# Antibody Fv design against a DUF4157 domain-containing protein

A lysine on a short loop marks this site on the DUF4157 domain-containing protein from Chitinophagaceae. Beside it lie strand residues and a largely hydrophobic helical face bearing further lysines. All structures and changes in binding described here were predicted by computation, and none was checked by measurement.

Target: MAAIKLGVKSVAMVLGKTIHLHNTTKTVFLQHERWVKHELCHIKQFKEHGYAGFILKYIWESIRKGYYNNRFEVEAREAEDL

Starting Fv: VH: EVKLEESGGGLVQPGGSMKLSCAASGFTFSDDAMDWVRQSPEKGLEWVAEIYPKSHGNAIHYAESVKGRFTVSRDDSKSSVYLQMNSLRAEDTGIYYCSGGDDDYWGQGTLVTVSA VL: QVVLTQSPGIMSASPGEKVTITCSASSSVLLMYWFQQKPGTSPKLWIYSTSNLESGVPARFRGSGSGTSYSLTISRMEAEDAATYYCQQSVFEESTFGGGTKLEIK

Co-folded model of the target and the binder:
């Protein structure tokens, strides 16, 4: 699932194996190493759980634990430092 | 078992129209993104269009080479995706596949021949 | 749009030979995907996210690379590996495929 920063003008949204950029460019996005690693983790999660499976699990986690503490978002933030 | 089956291909004259269908089974169609990809000897594999599930607003994207001429749509109640092709050109000739699950699943393809 | 250039276009390999197929991108793509296609069939996902083998793919296959340079390697060619292999980038914008490498058994 996309890591959307509310109130930030630039957004990257992962759908399956594609990163959709809004208010930023590929060149600019690629310069942000931590942001790139965050979104690559979501691509991995889509593949591991399947497209529909990941979306359903992601929504369930967000309902139970909130967006920030969603285990998939926690994993993606951990991937920023690898 | 996941199955995708394309249909609707055939011979058509340049400038003509044709509608392709892809029937899906064996997975949750309404939650999957679906793509059309074509293949020709001259250009190899070419992505054509994608349509996302309703959970993502049914967002649609087209390859630049077909934008304005092709329209993709889906009918979740029939687990089907469609490709309406208008103003066909010789370079649109090829085998058209539908794919889903991030290209994990491909149909057998349907041949479209655009020839005078 | 990212152009993917595969090399070689066609090659032959004897059983047991090591095979390397390359895919060069016109700009960075982060991840590369590989498909195998045999005559009369549709393409099959073979390697995803650069280096991960799809389920059922023999362990003799390996994917590697980063940035603009990627490869598919077969450690020991087998007759069943004869096929056309396509690389694909799908991380950004329009997904694009390489032109294919036809791998023949000698």
């Amino acid at each position: 699932m996309a890591a959307i920063k509310l109130g930030v003008k630039s957004v990257a949204m992962v759908l399956g194996k594609t990163i959709h950029l809004h208010n930023t460019t590929k060149t600019v996005f690629l310069q942000h190493e931590r942001w790139v690693k965050h979104e690559l983790c979501h691509i991995k999660q889509f593949k591991e759980h399947g497209y529909a499976g990941f979306i359903l699990k992601y929504i369930w986690e967000s309902i139970r634990k909130g967006y920030y503490n969603n285990r998939f978002e926690v994993e993606a933030r951990e991937a920023e430092d690898l | 078992e996941v199955k995708l089956e394309e249909s609707g291909g055939g011979l058509v004259q340049p400038g003509g129209s044709m509608k392709l269908s892809c029937a899906a089974s064996g997975f949750t169609f309404s939650d999957d993104a679906m793509d059309w990809v074509r293949q020709s000897p001259e250009k190899g594999l070419e992505w054509v269009a994608e349509i996302y599930p309703k959970s993502h607003g049914n967002a649609i994207h087209y390859a630049e080479s077909v934008k304005g001429r092709f329209t993709v749509s889906r009918d979740d109640s029939k687990s089907s995706v469609y490709l309406q092709m208008n103003s066909l050109r010789a370079e649109d000739t090829g085998i058209y596949y539908c794919s889903g699950g991030d290209d994990d699943y491909w149909g057998q393809g349907t041949l479209v021949t655009v020839s005078a | 749009q990212v152009v993917l250039t595969q090399s070689p276009g066609i090659m032959s390999a004897s059983p047991g030979e090591k095979v390397t197929i390359t895919c060069s991108a016109s700009s960075s793509v982060l991840l590369m995907y590989w498909f195998q296609q045999k005559p009369g069939t549709s393409p099959k996902l073979w390697i995803y996210s650069t280096s991960n083998l799809e389920s059922g793919v023999p362990a003799r296959f390996r994917g590697s690379g980063s940035g603009t340079s990627y490869s598919l390697t077969i450690s020991r060619m087998e007759a069943e590996d004869a096929a056309t292999y396509y690389c694909q980038q799908s991380v950004f914008e329009e997904s694009t495929f390489g032109g294919g490498t036809k791998l023949e058994i000698k």

Numbering is sequential along each chain, not by an antibody scheme. Each trial was compared with the incumbent, the best design up to that point.

Trial 1. The mutations were light-chain S28→E + L31→Y + V91→I. The serine's backbone had hydrogen-bonded to target K26, the leucine had touched target L40 and I43, and the valine target I19 and I43. Predicted binding was weaker, and the starting design stayed. Most contacts survived, although the isoleucine missed target I43. The larger side chains may have fitted less well, but the contacts gave no clear explanation.

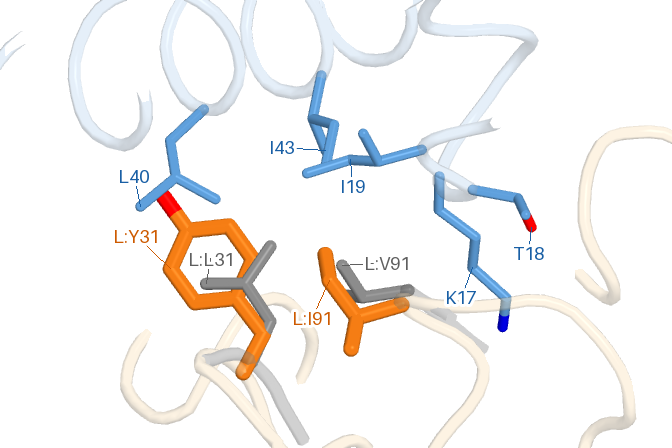
Light-chain V91→I and L31→Y near target I19, L40 and I43, with old side chains gray, new ones orange and target residues blue. Dashes in these pictures mark polar contacts in a single prediction; only those that persist from model to model count as bonds in the text.

Trial 2. Heavy-chain Y52→S + D102→F came with light-chain S90→R. The tyrosine had contacted target L15, H20 and Y51, the aspartate target G16 and K17, and the serine target K17 and T18. The modelled interface deteriorated. The new serine made no lasting contact, the arginine put positive charge beside target K17, and hydrogen bonds to target K17 and K26 disappeared. Lost packing and charge repulsion were both plausible causes.

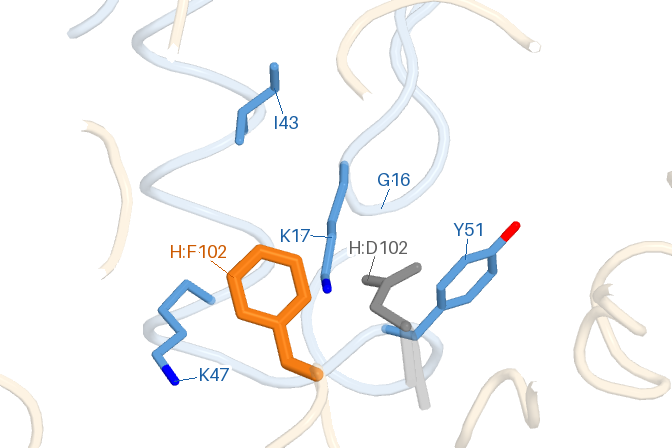
Heavy-chain D102→F near target G16, K17 and K47.

Trial 3. Light-chain Y33→N + Y48→D + F92→L replaced aromatics lying, respectively, against target K17, against target K47, and among target L21, K26, F29 and L30. The variant was inferior by the score. The aspartate formed a salt bridge with target K47, but the asparagine lost contact and the leucine missed target L21 and K26. The added charge pairing apparently could not repay the lost aromatic surface.

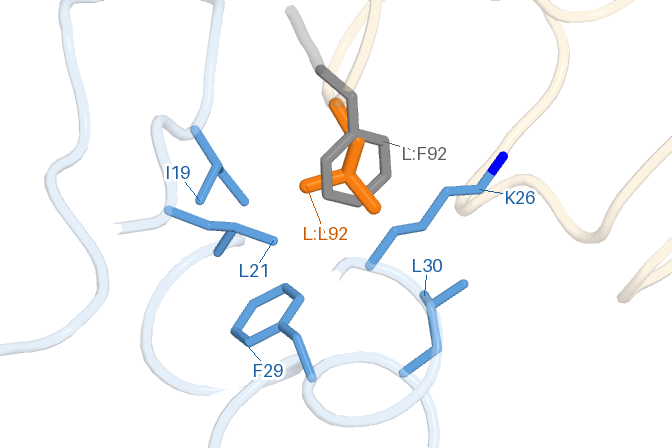
Light-chain F92→L among target I19, L21, K26, F29 and L30.

Trial 4. Light-chain S28→A + F92→V changed the backbone partner of target K26 and the ring beside target F29 and L30. The pair was predicted to be severely damaging, and the complex could not be placed reliably. Alanine retains the backbone groups, so the likelier cause was valine underfilling the hydrophobic patch.

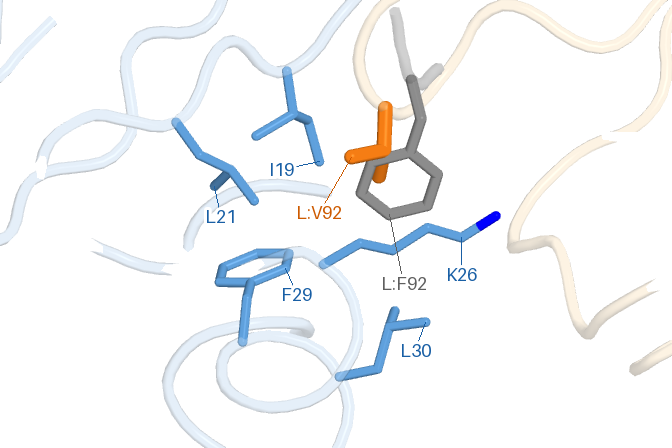
Light-chain F92→V near target L21, F29 and L30.

Trial 5. Heavy-chain D102→I + light-chain S90→Y altered residues touching target K17, the serine also bonding to target T18 through its backbone. Predicted binding was much weaker. With no dependable pose, the cause stayed uncertain, though less negative charge and more bulk may have suited the lysine poorly.

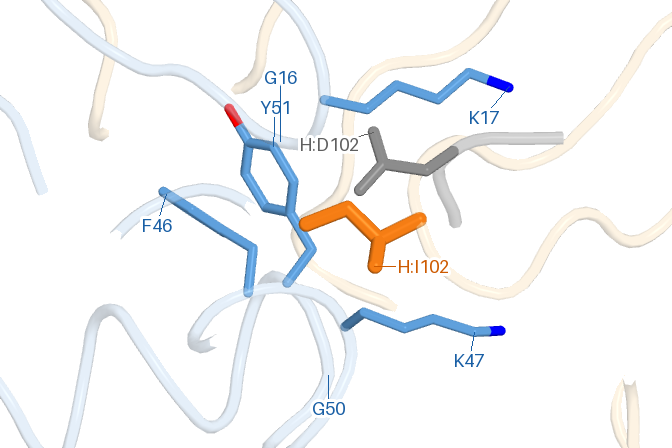
Heavy-chain D102→I near target G16 and K17, with the variant laid onto the earlier pose.

Trial 6. Heavy-chain A33→N + H56→F changed an alanine against target Y51 and a histidine against target L15 and I55. The modelled interface improved, and this became the incumbent. Both positions kept their partners, and heavy-chain D102 gained contact with target Y51. Phenylalanine plausibly suited the aliphatic surface better than polar histidine, although neither mutation was tested alone.

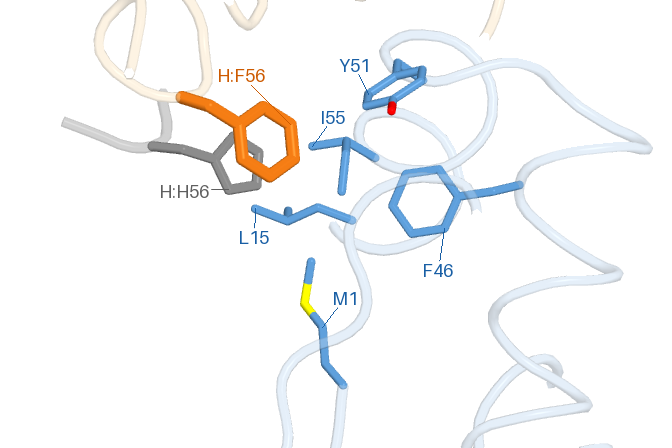
Heavy-chain H56→F near target L15 and I55.

Trial 7. Light-chain V91→F + E93→G replaced the valine paired backbone to backbone with target I19 and a glutamate with no lasting contact. The modelled interaction got much weaker. The backbone bond survived, the ring reached target L30, and the glycine grazed target T18 and I19. The ring may have been too bulky beside the strand.

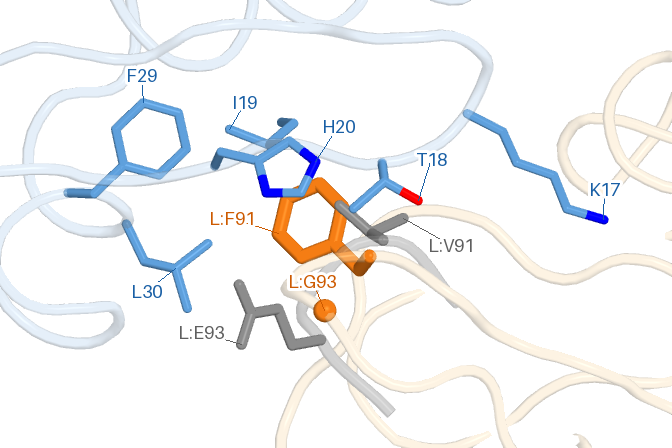
Light-chain V91→F and E93→G near target T18, I19 and L30.

Trial 8. Light-chain S28→H + S90→R + F92→Y altered the backbone partners of target K26 and T18, and the ring now spanning target I19 to L30. The result was far inferior by the score and had no trustworthy pose. Arginine near target K17 and a hydroxyl in the hydrophobic patch were both possible liabilities.

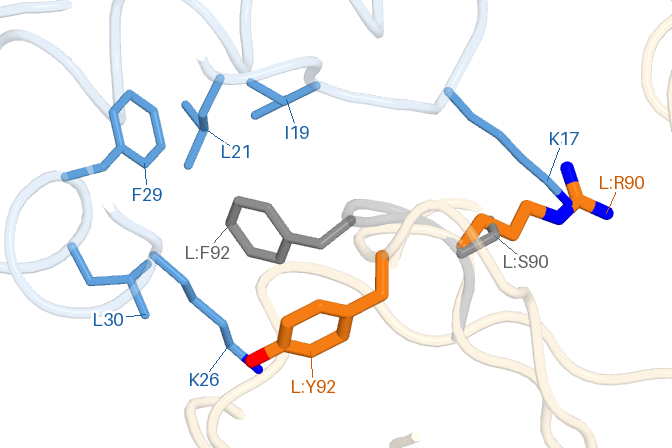
Light-chain F92→Y and S90→R near target K17, F29 and L30, with the variant laid onto the earlier pose.

Trial 9. Heavy-chain Y52→D + light-chain F92→D replaced the ring at target L15 and H20 and the ring at target F29 and its neighbours. This was predicted to be highly damaging, and no reliable binding mode emerged. Short, charged side chains probably lost the packing and were costly to bury.

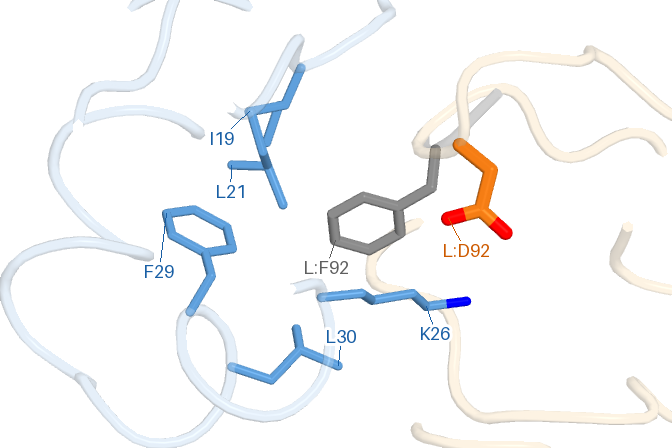
Light-chain F92→D near target I19, L21, F29 and L30.

Trial 10. Heavy-chain Y52→F + S55→L came with light-chain E93→G. The tyrosine had touched target L15 and hydrogen-bonded to target H20, while the others had no stable partner. Predicted binding was stronger, and the mutations were carried forward. The phenylalanine lay against both target residues without the hydrogen bond, and the leucine brushed target I55 and I59, so added hydrophobic cover may have helped. The glycine's presence here also pointed to light-chain V91→F as the problem in trial 7.

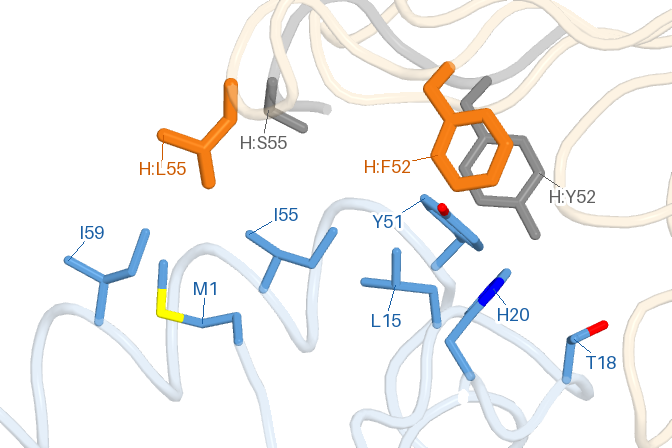
Heavy-chain Y52→F and S55→L near target L15, H20, I55 and I59.

Trial 11. Heavy-chain N33→Y + F56→L + D103→Y changed, in order, a contact with target Y51, contacts with target L15 and I55, and a salt bridge to target K17. The modelled interface deteriorated sharply. The first contact persisted, but the leucine fell short of target I55 and the salt bridge became a glancing touch. Either loss could have contributed.

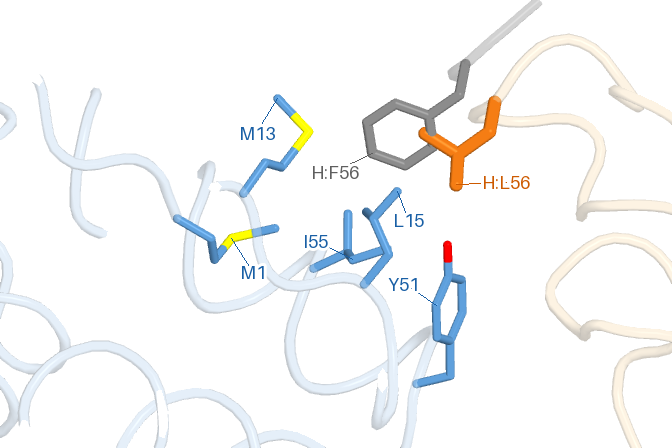
Heavy-chain F56→L near target L15 and I55.

Trial 12. In heavy-chain D32→Y + N33→Q + L55→S, the aspartate had grazed target Y51, the asparagine had rested on it, and the leucine had skimmed target I55 and I59. Predicted binding was far weaker. The tyrosine took over at target Y51, the glutamine shifted toward target T18, and the serine lost contact. Heavy-chain F56 left target I55 and heavy-chain D102 left target K17, suggesting a disruptive rearrangement.

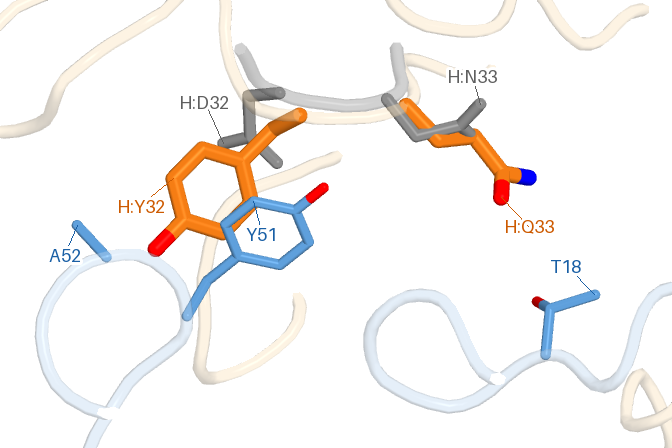
Heavy-chain D32→Y and N33→Q near target T18, Y51 and A52, with the old binder laid onto the new pose.

Trial 13. Heavy-chain F52→I + light-chain V91→Y changed the ring against target L15 and H20 and the valine against target I19. The modelled interaction weakened greatly. The isoleucine missed target H20, the tyrosine kept only the backbone bond, and the light-chain hydrogen bonds to target K26 vanished. As in trial 7, a ring seemed a poor fit beside the strand.

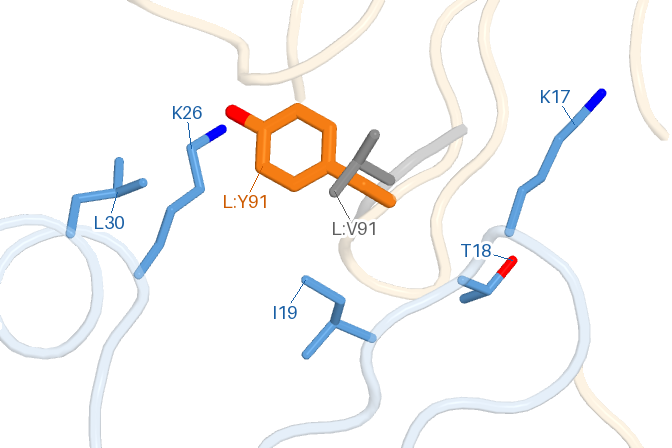
Light-chain V91→Y near target I19 and K26.

Trial 14. Light-chain L30→Y + S49→D replaced a leucine against target L30, V36 and L40 and a serine just reaching target I43. The variant was greatly inferior by the score. The tyrosine kept the same partners, the aspartate grazed target K44, and heavy-chain D102 lost its bond to the target K17 backbone. These modest changes did not explain so large a drop.

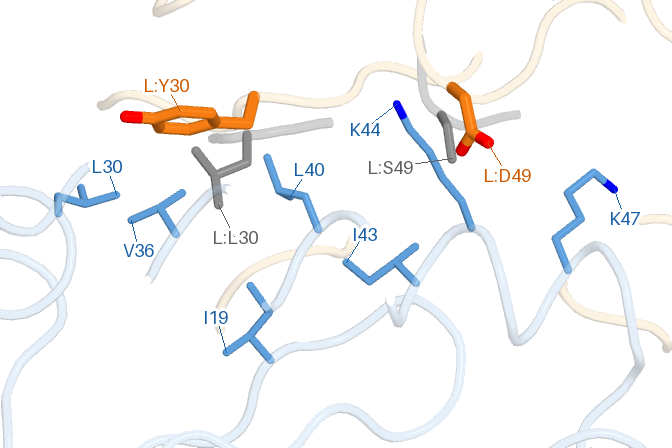
Light-chain L30→Y and S49→D near target L30, V36, L40, I43 and K44.

Trial 15. Heavy-chain F56→M came with light-chain Y33→F + S90→L. The old residues had engaged, respectively, target L15 and I55, target K17, and target T18. The combination was predicted to be very damaging. The pose moved, bringing the new side chains toward target K9, M13 and V14 and breaking polar contacts with target K17. The original arrangement had apparently been destabilised, with no single mutation identifiable as the cause.

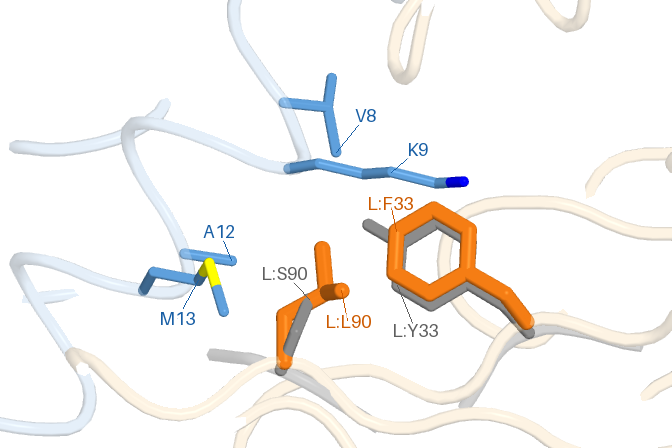
Light-chain S90→L and Y33→F near target K9 and M13, with the old binder laid onto the new pose.

Trial 16. Heavy-chain G101→L + light-chain Q88→E changed a glycine grazing target Y51 and a glutamine hydrogen-bonded to target K17. The modelled interaction got stronger, giving a new incumbent. The glutamate formed a salt bridge with target K17, which the leucine lightly touched. Heavy-chain D103 moved from that lysine to the target Y51 backbone, and heavy-chain D104 lost its bridge to target K47. A better-placed countercharge may have outweighed the lost bridges, though the leucine could also have contributed.

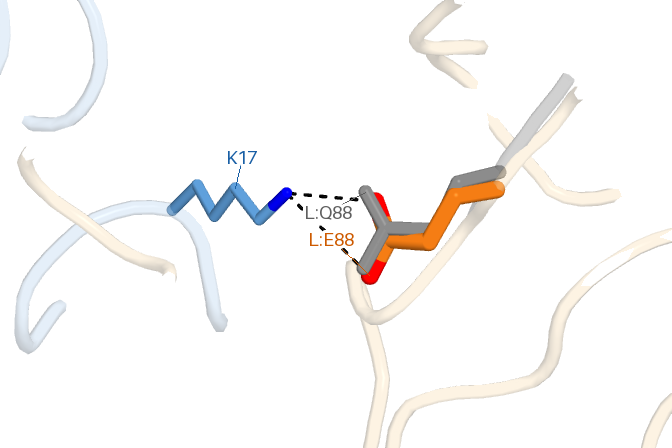
Light-chain Q88→E beside target K17.

Trial 17. Heavy-chain D32→E + F52→Y altered an aspartate skimming target Y51 and A52 and the ring against target L15 and H20. Predicted binding was much weaker, so the incumbent stood. The hydrogen bond to target H20 returned, but heavy-chain D102 and D103 lost their bonds to the backbones of target K17 and Y51. Those bonds may have mattered more than the one regained.

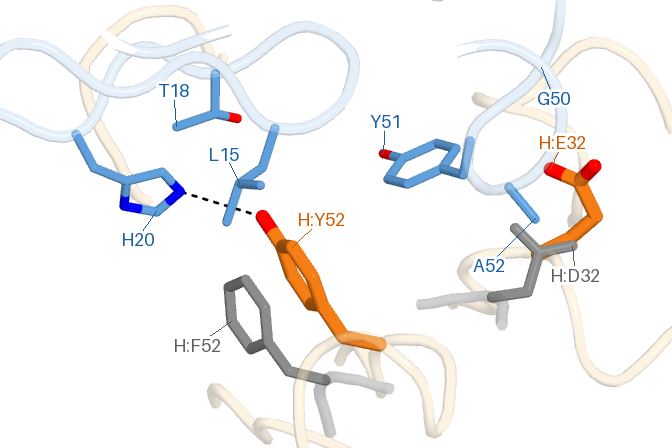
Heavy-chain F52→Y and D32→E near target L15, H20 and Y51.

Trial 18. Light-chain Y33→N + S90→T changed the ring against target K17 and the backbone partner of target T18. The modelled interface deteriorated markedly. The threonine kept that bond and added contact with target K17, but the asparagine touched nothing consistently, and the same heavy-chain bonds broke as in trial 17. The ring may have helped organise the lysine's surroundings.

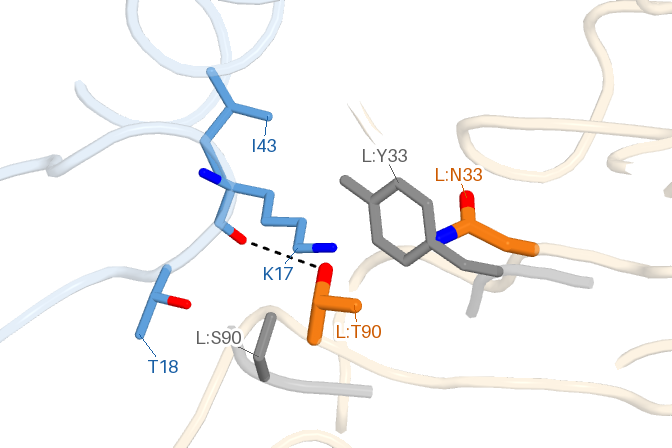
Light-chain S90→T and Y33→N near target K17 and T18.

The best design came from trial 16 and carried heavy-chain A33→N + Y52→F + S55→L + H56→F + G101→L and light-chain Q88→E + E93→G. It was far superior to the start by the score, and its interface was predicted with confidence.

Final Fv: VH: EVKLEESGGGLVQPGGSMKLSCAASGFTFSDDNMDWVRQSPEKGLEWVAEIFPKLFGNAIHYAESVKGRFTVSRDDSKSSVYLQMNSLRAEDTGIYYCSGLDDDYWGQGTLVTVSA VL: QVVLTQSPGIMSASPGEKVTITCSASSSVLLMYWFQQKPGTSPKLWIYSTSNLESGVPARFRGSGSGTSYSLTISRMEAEDAATYYCEQSVFGESTFGGGTKLEIK

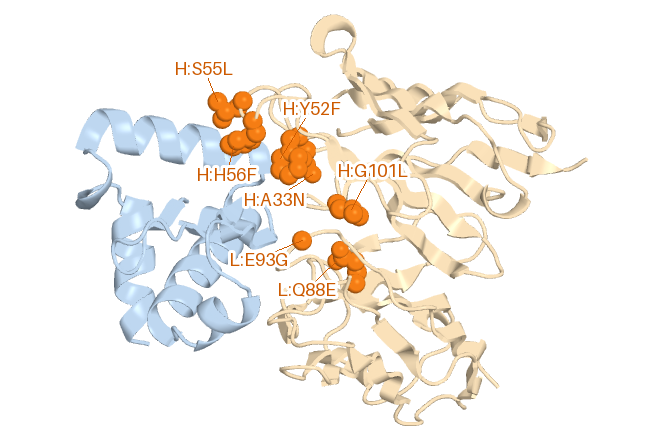
The final complex, with the target pale blue, the binder pale orange and side chains that differ from the start as orange spheres.

Because mutations always came in groups, preferences at single positions remained inferences. Around target K17, the predictions favored an acid at light-chain position 88, tyrosine at light-chain 33, a small serine at light-chain 90 and aspartate at heavy-chain 102. Along the strand, they favored compact light-chain V91, paired backbone to backbone with target I19.

On the hydrophobic surfaces, they favored light-chain F92 against target I19, L21, F29 and L30, light-chain L30 and L31 on the helical face, and heavy-chain F52 and F56 over target L15, H20 and I55. Heavy-chain N33 and D103 engaged target Y51, light-chain S27 and S28 held target K26, and light-chain Y48 and E54 met target K47.

The predictions argued against positive charge beside target K17, larger residues at light-chain 90 and 91, and smaller or more polar replacements for the interface phenylalanines. A new hydrogen bond or salt bridge did not by itself ensure stronger predicted binding.